# Engineering an antibody Fv against an excisionase family DNA binding domain-containing protein

The target is an excisionase family DNA binding domain-containing protein from Pseudomonadota.

Target sequence: MNQQHLQRGAQPPQSDLLTTEQAAAYLGVKPRSLEVWRCVGRYGLPYLKVGRLVRYRQSDLDAFLERNVRVDHAA

Starting Fv, numbered sequentially along each chain: VH: EVQLQQSGPELVKPGASVKMSCKASGYTFTSYTMHWVKQKPGQGLEWIGFIYPASGNEKYNEKFKGKATLTSDKSSSTAYMELSSLTSKDSAVYYCARLSEDDDLQAYWGQGTTLTVSS VL: DVLMTQTPLSLPVSLGDQASISCRSSQSLLDDDDDNMLEWYLQKPGQSPKLLIYKASNRASGVPDRFSGSGSGTDFTLKISRVEAEDLGVYYCFQLQHKTLTFGGGTKLEIK

The predicted pose of the binder on its target:
């Protein structure tokens, strides 16, 4: 059993904020895909507005990837 | 089992406002957007907008900006829509919906809330 | 806004007939992964809409295989190979690729 994740007991590190391009690179998708997802409400990936700028929390991207790993196994 | 339970029918006078609810269960409320759709009696479907419950970010069909306001409460897994300055043109059934995504193979709709605006 | 045009507006059939419904969009519904972001819904009288087809050709969970979707880009078709009484109602196409999500005007499937 891999207990290292539980042994960190402490709060997770503060998430970094990524731009749309950085988030897309992290997810392995095109930046335009994220723009469309925000516009049409696809996939429920949260984002932050900082004025007119869009930012993604690293923790939200990681949670999104965890959901999609389960989807791949089910498919 | 995913369920969207909407609040009951509303009968209101012109000029008033109404706030209706959509309570979600059977899934992680903050992982999906919530959409709202209008259907006037005997007519087709018209998309109003959606909200991201995790952040509160929202998008609207331009036709409904100023008419509809979307909010949500993460602690109760409930989405809300408020309609303001009601007229008879607002009489309709209003649905909340969680649209399909690749991993669900399904979309989920509430049972609808009937709004009647009568003089 | 993307205009979604359905034909016919009304489709009378006998039970057991094949039915075919067309949906045309004013803009391509292909996304960056070449998926067609087009859905088909059935709304039976007094009920909420129910998803039949997503991404133009994939049946939603629990949808019988007599329903099939086809088409790409701007032209889409829903076919019902053998209409049953439970299939009666109004069918809507729906695009979710472009800003301001839009439904087609509906096609009423009804008994002759």
């Amino acid at each position: 059993m891999n207990q290292q994740h539980l042994q960190r007991g402490a709060q997770p590190p503060q998430s970094d904020l990524l731009t749309t391009e950085q988030a897309a690179a992290y997810l392995g998708v095109k930046p335009r895909s994220l723009e469309v997802w925000r516009c049409v409400g696809r996939y429920g990936l949260p984002y932050l507005k900082v004025g007119r700028l869009v930012r993604y929390r690293q923790s939200d991207l990681d949670a999104f990837l965890e959901r999609n790993v389960r989807v791949d196994h089910a498919a | 089992e995913v369920q969207l339970q909407q609040s009951g029918p509303e009968l209101v006078k012109p000029g008033a406002s109404v706030k209706m609810s959509c309570k979600a269960s059977g899934y992680t409320f903050t992982s999906y957007t919530m959409h709202w759709v209008k259907q006037k009696p005997g007519q087709g479907l018209e998309w109003i907008g959606f909200i991201y419950p995790a952040s509160g970010n929202e998008k609207y069909n331009e036709k409904f900006k100023g008419k509809a306001t979307l909010t949500s409460d993460k602690s109760s897994s409930t989405a809300y829509m408020e309609l303001s300055s009601l007229t008879s043109k607002d009489s309709a059934v209003y649905y909340c919906a969680r649209l399909s995504e690749d991993d669900d193979l399904q979309a989920y709709w509430g049972q609808g809330t009937t709004l009647t605006v009568s003089s | 806004d993307v205009l979604m045009t359905q034909t016919p507006l009304s489709l009378p059939v006998s039970l057991g007939d094949q039915a075919s419904i067309s949906c045309r969009s004013s803009q391509s519904l292909l996304d960056d992964d070449d998926d067609n972001m087009l859905e088909w819904y059935l709304q039976k009288p007094g009920q909420s809409p129910k998803l039949l087809i997503y991404k133009a050709s994939n049946r939603a969970s629990g949808v019988p295989d007599r329903f099939s979707g086809s088409g790409s880009g701007t032209d889409f078709t829903l076919k019902i190979s053998r209409v049953e009484a439970e299939d009666l109602g109004v069918y809507y196409c729906f695009q979710l690729q472009h800003k301001t999500l839009t439904f087609g005007g509906g096609t009423k499937l009804e008994i002759k």

All structures and binding effects described here, however plausible, are computed predictions rather than measurements.

## Design 1

The heavy-chain Phe50→Thr and light-chain Leu101→Met mutations are predicted to compromise affinity severely. In the parent sequence, Phe50 lies against target Cys39, Val40 and Gly41, and Leu101 also touches Val40. The variant yields no reliable model of the complex. Threonine probably cannot cover the same nonpolar surface as a phenyl ring, although the flexible methionine may share the blame.

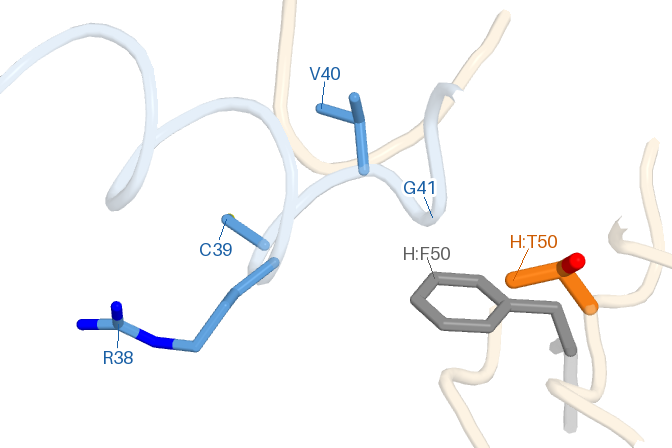
Heavy-chain Phe50→Thr beside target Cys39, Val40 and Gly41, with the old side chain gray, the new one orange and target residues blue. These views use one predicted model apiece and draw its polar contacts as dashes; some don't hold up in repeat predictions, and the text doesn't count them.

## Design 2

Relative to the parent sequence, heavy-chain Asp102→Gln and light-chain Leu101→Val greatly weaken the predicted association. Asp102, in CDR-H3, originally hydrogen-bonds to target Tyr43 and rests against it. No dependable binding mode emerges for the variant. Glutamine may be too long here, or valine too short to reach target Val40.

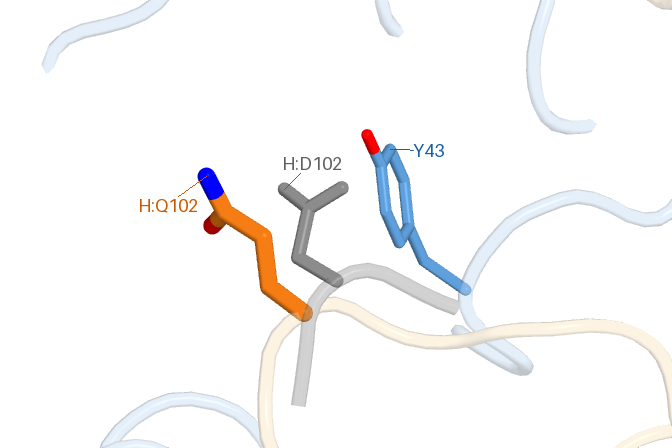
Heavy-chain Asp102→Gln beside target Tyr43.

## Design 3

With heavy-chain Glu101→Tyr and light-chain Asp31→Arg, the Fv is expected to bind far less avidly. Glu101 hydrogen-bonds to the backbone of target Tyr43, while Asp31 forms a salt bridge with target Arg42. The variant cannot be placed with confidence. Plausibly the tyrosine ring crowds the target loop, or the new arginine repels Arg42.

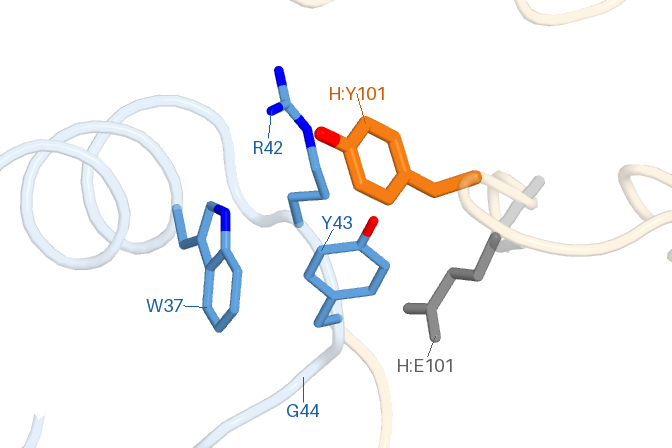
Heavy-chain Glu101→Tyr, superimposed on the parent pose, near target Arg42, Tyr43 and Gly44.

## Design 4

The heavy-chain Ser31→Gly and light-chain Asp31→Glu mutations spare predicted affinity. Where serine leans on target Arg67, glycine makes a hydrogen bond through its own backbone. Glutamate keeps both the negative charge and the salt bridge to target Arg42. Both sites thus stay engaged, and the parent sequence is retained.

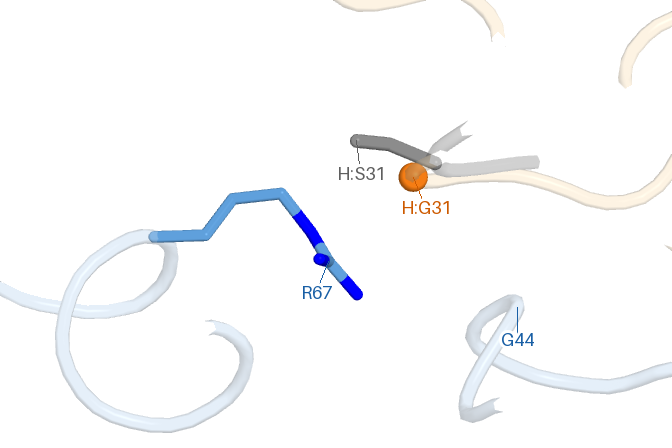
Heavy-chain Ser31→Gly near target Gly44 and Arg67.

## Design 5

Relative to the parent sequence, heavy-chain Tyr52→Asn and Glu101→Gln strengthen the predicted association. Tyr52, in CDR-H2, spans target Gly44 through Tyr47 and hydrogen-bonds to the backbone of target Trp37. The smaller asparagine touches only Gly44 and bonds to its backbone. Gln101 preserves the glutamate's contacts with target Tyr43 without the charge.

Heavy-chain Ser55 now meets target Pro46, and heavy-chain Ser31 gains a backbone hydrogen bond to target Arg67. Removing the ring may let the loops settle closer, though the two mutations cannot be credited separately. Both are carried forward.

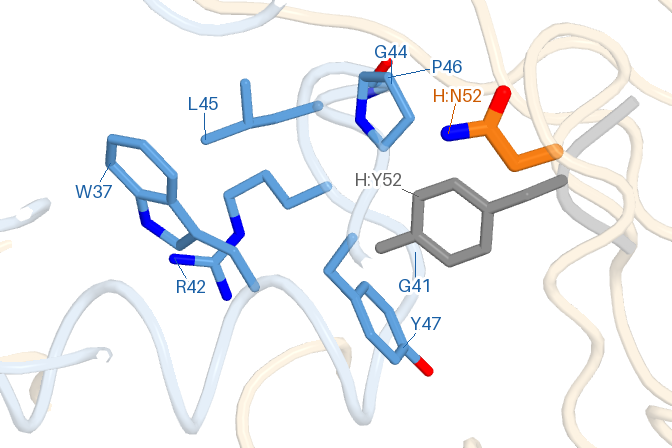
Heavy-chain Tyr52→Asn near target Trp37 and Gly44 through Tyr47.

## Design 6

With heavy-chain Thr33→Ser and light-chain Asp32→Leu, the Fv is expected to bind much less avidly. Thr33 contacts target Gly41 and hydrogen-bonds to its backbone. Asp32 engages target Lys30 and forms a salt bridge with target Arg32. The variant has no credible modelled pose. Leucine cannot pair with this basic patch, and serine lacks threonine's methyl group; either loss could matter.

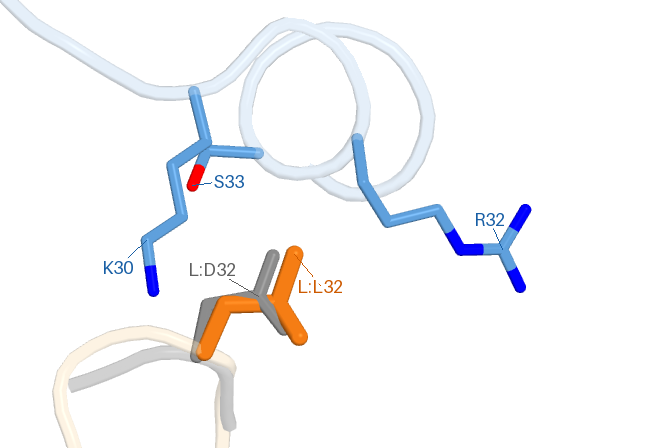
Light-chain Asp32→Leu beside target Lys30, Arg32 and Ser33.

## Design 7

The heavy-chain Ser31→Arg and Asp103→Gly mutations sharply compromise predicted affinity. Arg31 gives up the serine's contacts with target Arg67 and lies against target Pro46 and Ala63. Position 103 only grazes the target before and after.

Heavy-chain Gln101 gains a hydrogen bond to the target Gly44 backbone, but CDR-H2 loses its bonds to target Gly44 and Tyr47 and the Ser55 contact with Pro46. A long cation near Arg67 may be displacing the neighboring loop.

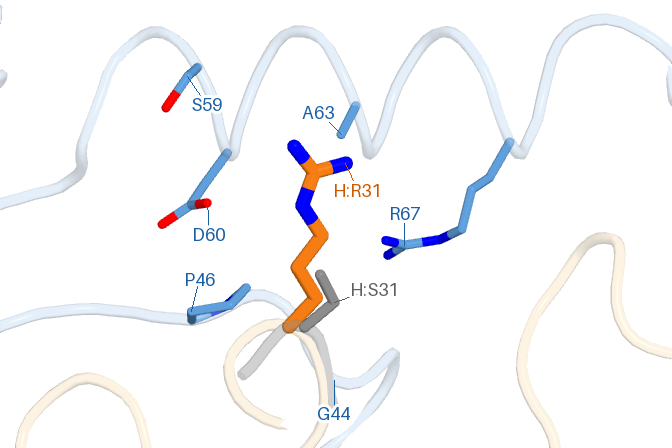
Heavy-chain Ser31→Arg, with the old binder superimposed on the new pose, near target Pro46, Ala63 and Arg67.

## Design 8

Relative to the parent sequence, heavy-chain Ala54→Ile and Gln101→His greatly weaken the predicted association. Isoleucine, like alanine, touches target Pro46. Histidine stays against target Tyr43 but loses the hydrogen bond to its backbone, and a new bond from heavy-chain His35 to the target Gly41 backbone does not compensate. Together with design 3, this suggests that rings fit poorly at position 101, although the bulkier isoleucine could also be responsible.

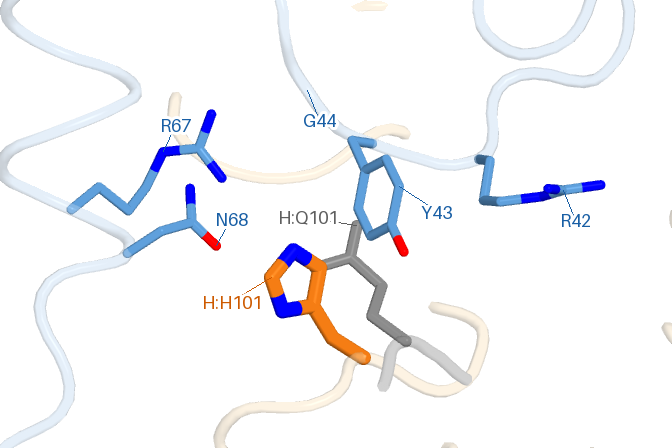
Heavy-chain Gln101→His near target Arg42, Tyr43 and Gly44.

## Design 9

With heavy-chain Asn52→Val and light-chain Leu101→Trp, the Fv is expected to bind far less avidly. No trustworthy complex is obtained. Valine's side chain cannot reproduce the asparagine's hydrogen bond to the target Gly44 backbone, and tryptophan may overfill the space beside target Val40. Methionine, valine and tryptophan have all fared badly in place of Leu101, but always alongside another mutation.

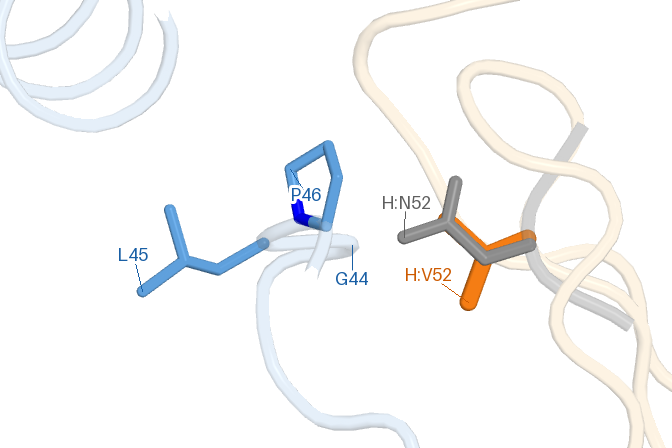
Heavy-chain Asn52→Val beside target Gly44, Leu45 and Pro46.

## Design 10

The heavy-chain Lys59→Tyr and Asp102→Leu mutations compromise predicted affinity. Lys59 only skirts the target, whereas tyrosine settles against target Cys39, as does light-chain Lys99. Leu102 contacts target Tyr43 and Asn68 but forfeits the hydrogen bond to Tyr43. Extra contact evidently does not guarantee a gain; a larger, nonpolar group may suit position 102 poorly.

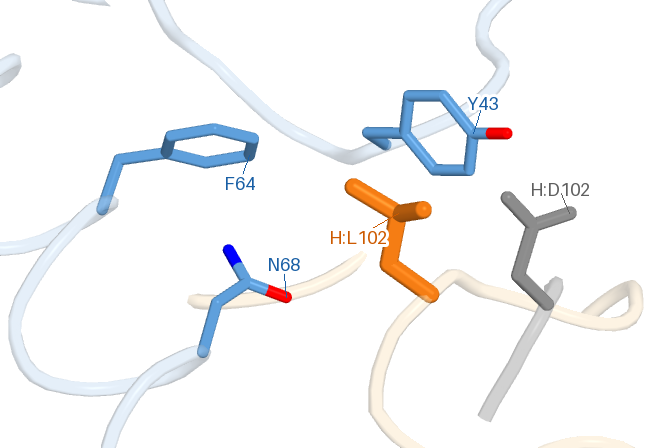
Heavy-chain Asp102→Leu near target Tyr43, Phe64 and Asn68.

## Design 11

Relative to the parent sequence, heavy-chain Ser31→Tyr and Asp104→Gly strengthen the predicted association. Tyr31 rests on target Arg67, though the serine's backbone hydrogen bond is absent from this model. An aromatic face is a good general partner for arginine. Position 104 makes no persistent contact in either form, so any contribution from glycine is presumably indirect, through loop shape or charge. Both mutations join the parent sequence.

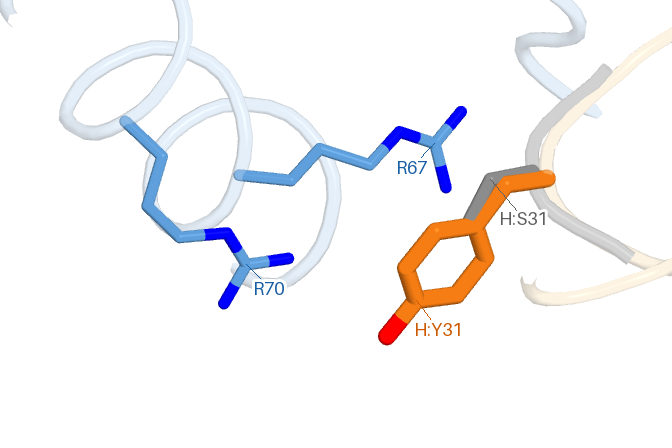
Heavy-chain Ser31→Tyr beside target Arg67 and Arg70.

## Design 12

With heavy-chain Tyr31→Ser and Thr33→Asn, the Fv is expected to bind less avidly. Serine still touches target Arg67, but offers less surface. Asn33 keeps the threonine's contacts with target Gly41 and adds a hydrogen bond to the target Tyr43 backbone, while heavy-chain His35 also engages Gly41. These additions do not explain the decline, which is consistent with a useful ring at position 31 but does not prove it.

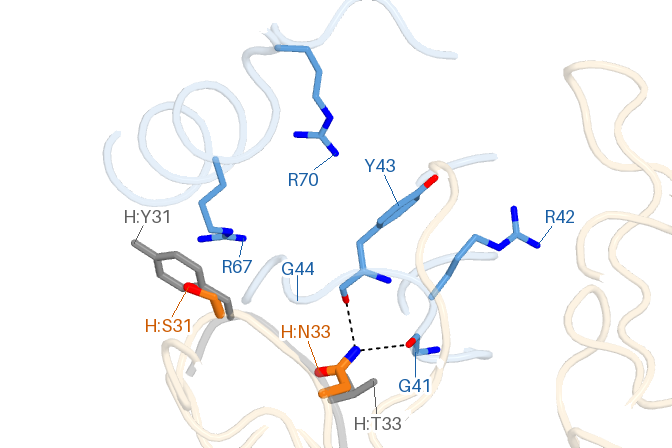
Heavy-chain Thr33→Asn and Tyr31→Ser near target Gly41, Tyr43 and Arg67.

## Design 13

The heavy-chain Tyr31→Phe and Asp102→Pro mutations spare predicted affinity. Phenylalanine keeps the contact with target Arg67, suggesting that the hydroxyl is dispensable. In the current parent model Asp102 merely brushes target Val71, whereas the compact proline lies against target Arg42 and Tyr43. With no clear gain, neither mutation is kept.

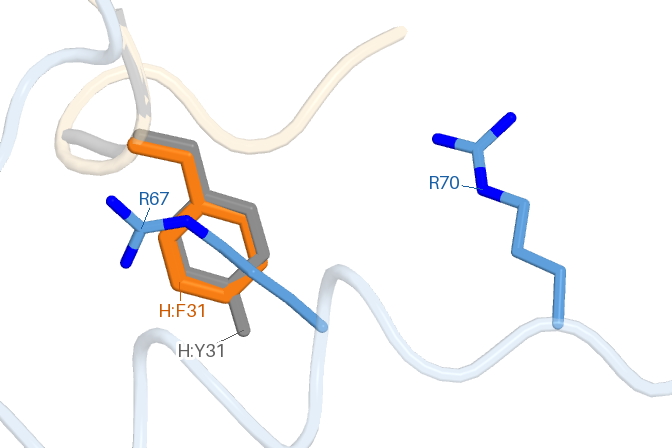
Heavy-chain Tyr31→Phe beside target Arg67 and Arg70.

## Design 14

Relative to the parent sequence, heavy-chain Gln101→Asp and light-chain Leu96→Val leave the predicted association essentially unaltered. Asp101 touches target Tyr43 without bonding to its backbone, so size may matter more here than that hydrogen bond. Position 96 bonds to target Arg42 through its own backbone, which valine preserves. The salt bridge from light-chain Asp31 to Arg42 disappears at no apparent cost. The parent sequence stands.

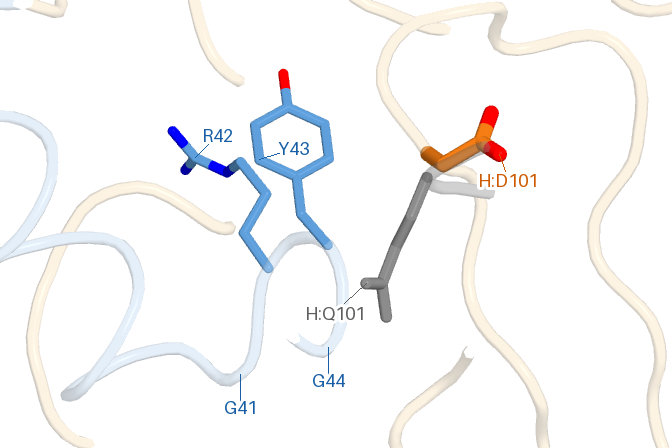
Heavy-chain Gln101→Asp near target Gly41 through Gly44.

## Design 15

With heavy-chain Asp103→Glu and light-chain His98→Arg, the Fv is expected to bind much as before. Neither acid at position 103 holds a lasting contact, and both residues at 98 only skim target Val40. Light-chain Asp32 gains a hydrogen bond to target Ser33, while light-chain Asp31 again loses its salt bridge. These peripheral mutations appear tolerated but are not adopted.

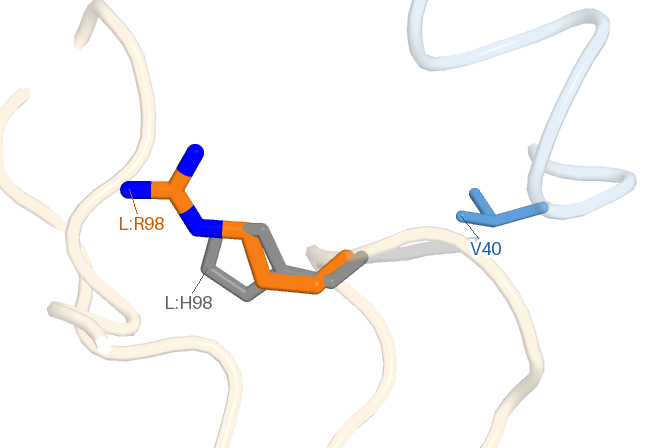
Light-chain His98→Arg near target Val40.

## Design 16

The heavy-chain Ser55→Asp and light-chain Met37→Arg mutations boost predicted affinity. Asp55 retains the contact with target Pro46 and adds a hydrogen bond to the target Tyr47 backbone, a natural role for a carboxylate. Arg37, like methionine, lies along target Arg42, and it also hydrogen-bonds to target Tyr43. The new bonds may outweigh the closeness of two positive charges, which nearby CDR-L1 aspartates could soften. Both mutations are carried forward, their separate effects unresolved.

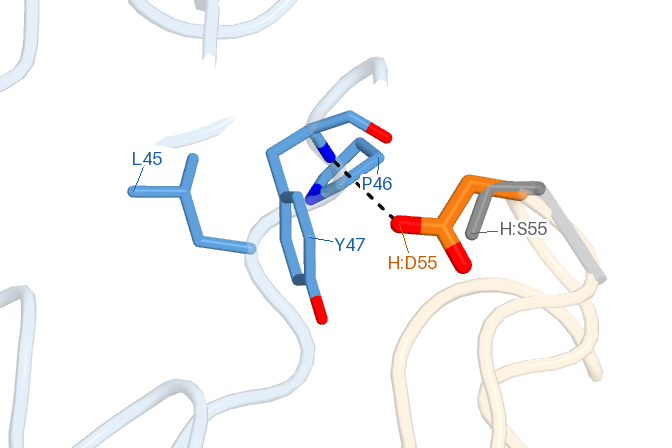
Heavy-chain Ser55→Asp beside target Leu45, Pro46 and Tyr47.

## Design 17

Relative to the parent sequence, heavy-chain Tyr31→Phe and Asp102→Ala scarcely alter the predicted association. Phe31 remains against target Arg67 but lacks the backbone hydrogen bond that Tyr31 makes in this parent. Alanine gives up the aspartate's bond to target Tyr43 and almost all contact with it. Neither bond appears essential, and the parent sequence is retained.

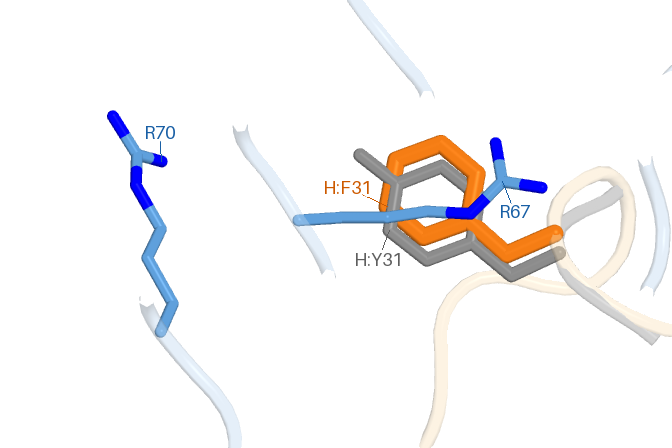
Heavy-chain Tyr31→Phe next to target Arg67 and Arg70.

## The final sequence and what the predictions favor

Design 16 is the best overall, with a confidently modelled interface and much stronger predicted binding than the starting Fv. It carries heavy-chain Ser31→Tyr, Tyr52→Asn, Ser55→Asp, Glu101→Gln and Asp104→Gly, plus light-chain Met37→Arg.

Final Fv: VH: EVQLQQSGPELVKPGASVKMSCKASGYTFTYYTMHWVKQKPGQGLEWIGFINPADGNEKYNEKFKGKATLTSDKSSSTAYMELSSLTSKDSAVYYCARLSQDDGLQAYWGQGTTLTVSS VL: DVLMTQTPLSLPVSLGDQASISCRSSQSLLDDDDDNRLEWYLQKPGQSPKLLIYKASNRASGVPDRFSGSGSGTDFTLKISRVEAEDLGVYYCFQLQHKTLTFGGGTKLEIK

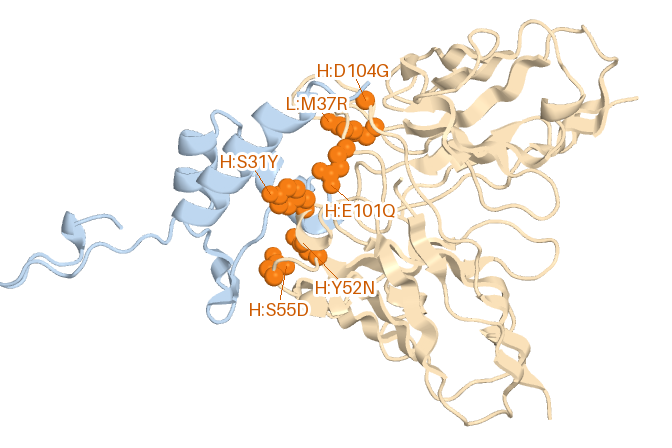
The final complex, with the target pale blue, the Fv pale orange and side chains that differ from the start as orange spheres.

The predictions favor a binder that follows the target segment from Cys39 to Tyr47. Heavy-chain Phe50 and light-chain Leu101 supply nonpolar cover around target Val40. Small polar side chains, heavy-chain Thr33, Asn52, Asp55 and Asn57, bond to the target backbone at Gly41, Gly44 and Tyr47, while heavy-chain Ala54 fits against target Pro46. Target Arg42 and Tyr43 are held by light-chain Arg37, Gln97 and the Leu96 backbone, together with heavy-chain Gln101 and Asp102. On the flanks, the models favor an aromatic ring at heavy-chain 31 against target Arg67 and an acid at light-chain 32 facing target Lys30 and Arg32.

They disfavor arginine at position 31 of either chain, rings at heavy-chain 101, and added bulk at heavy-chain 54 or 102. Replacing heavy-chain Phe50 or Thr33 or light-chain Asp32 or Leu101, or making heavy-chain 52 nonpolar, also looks risky. Because every design changes two residues, each of these preferences remains an inference.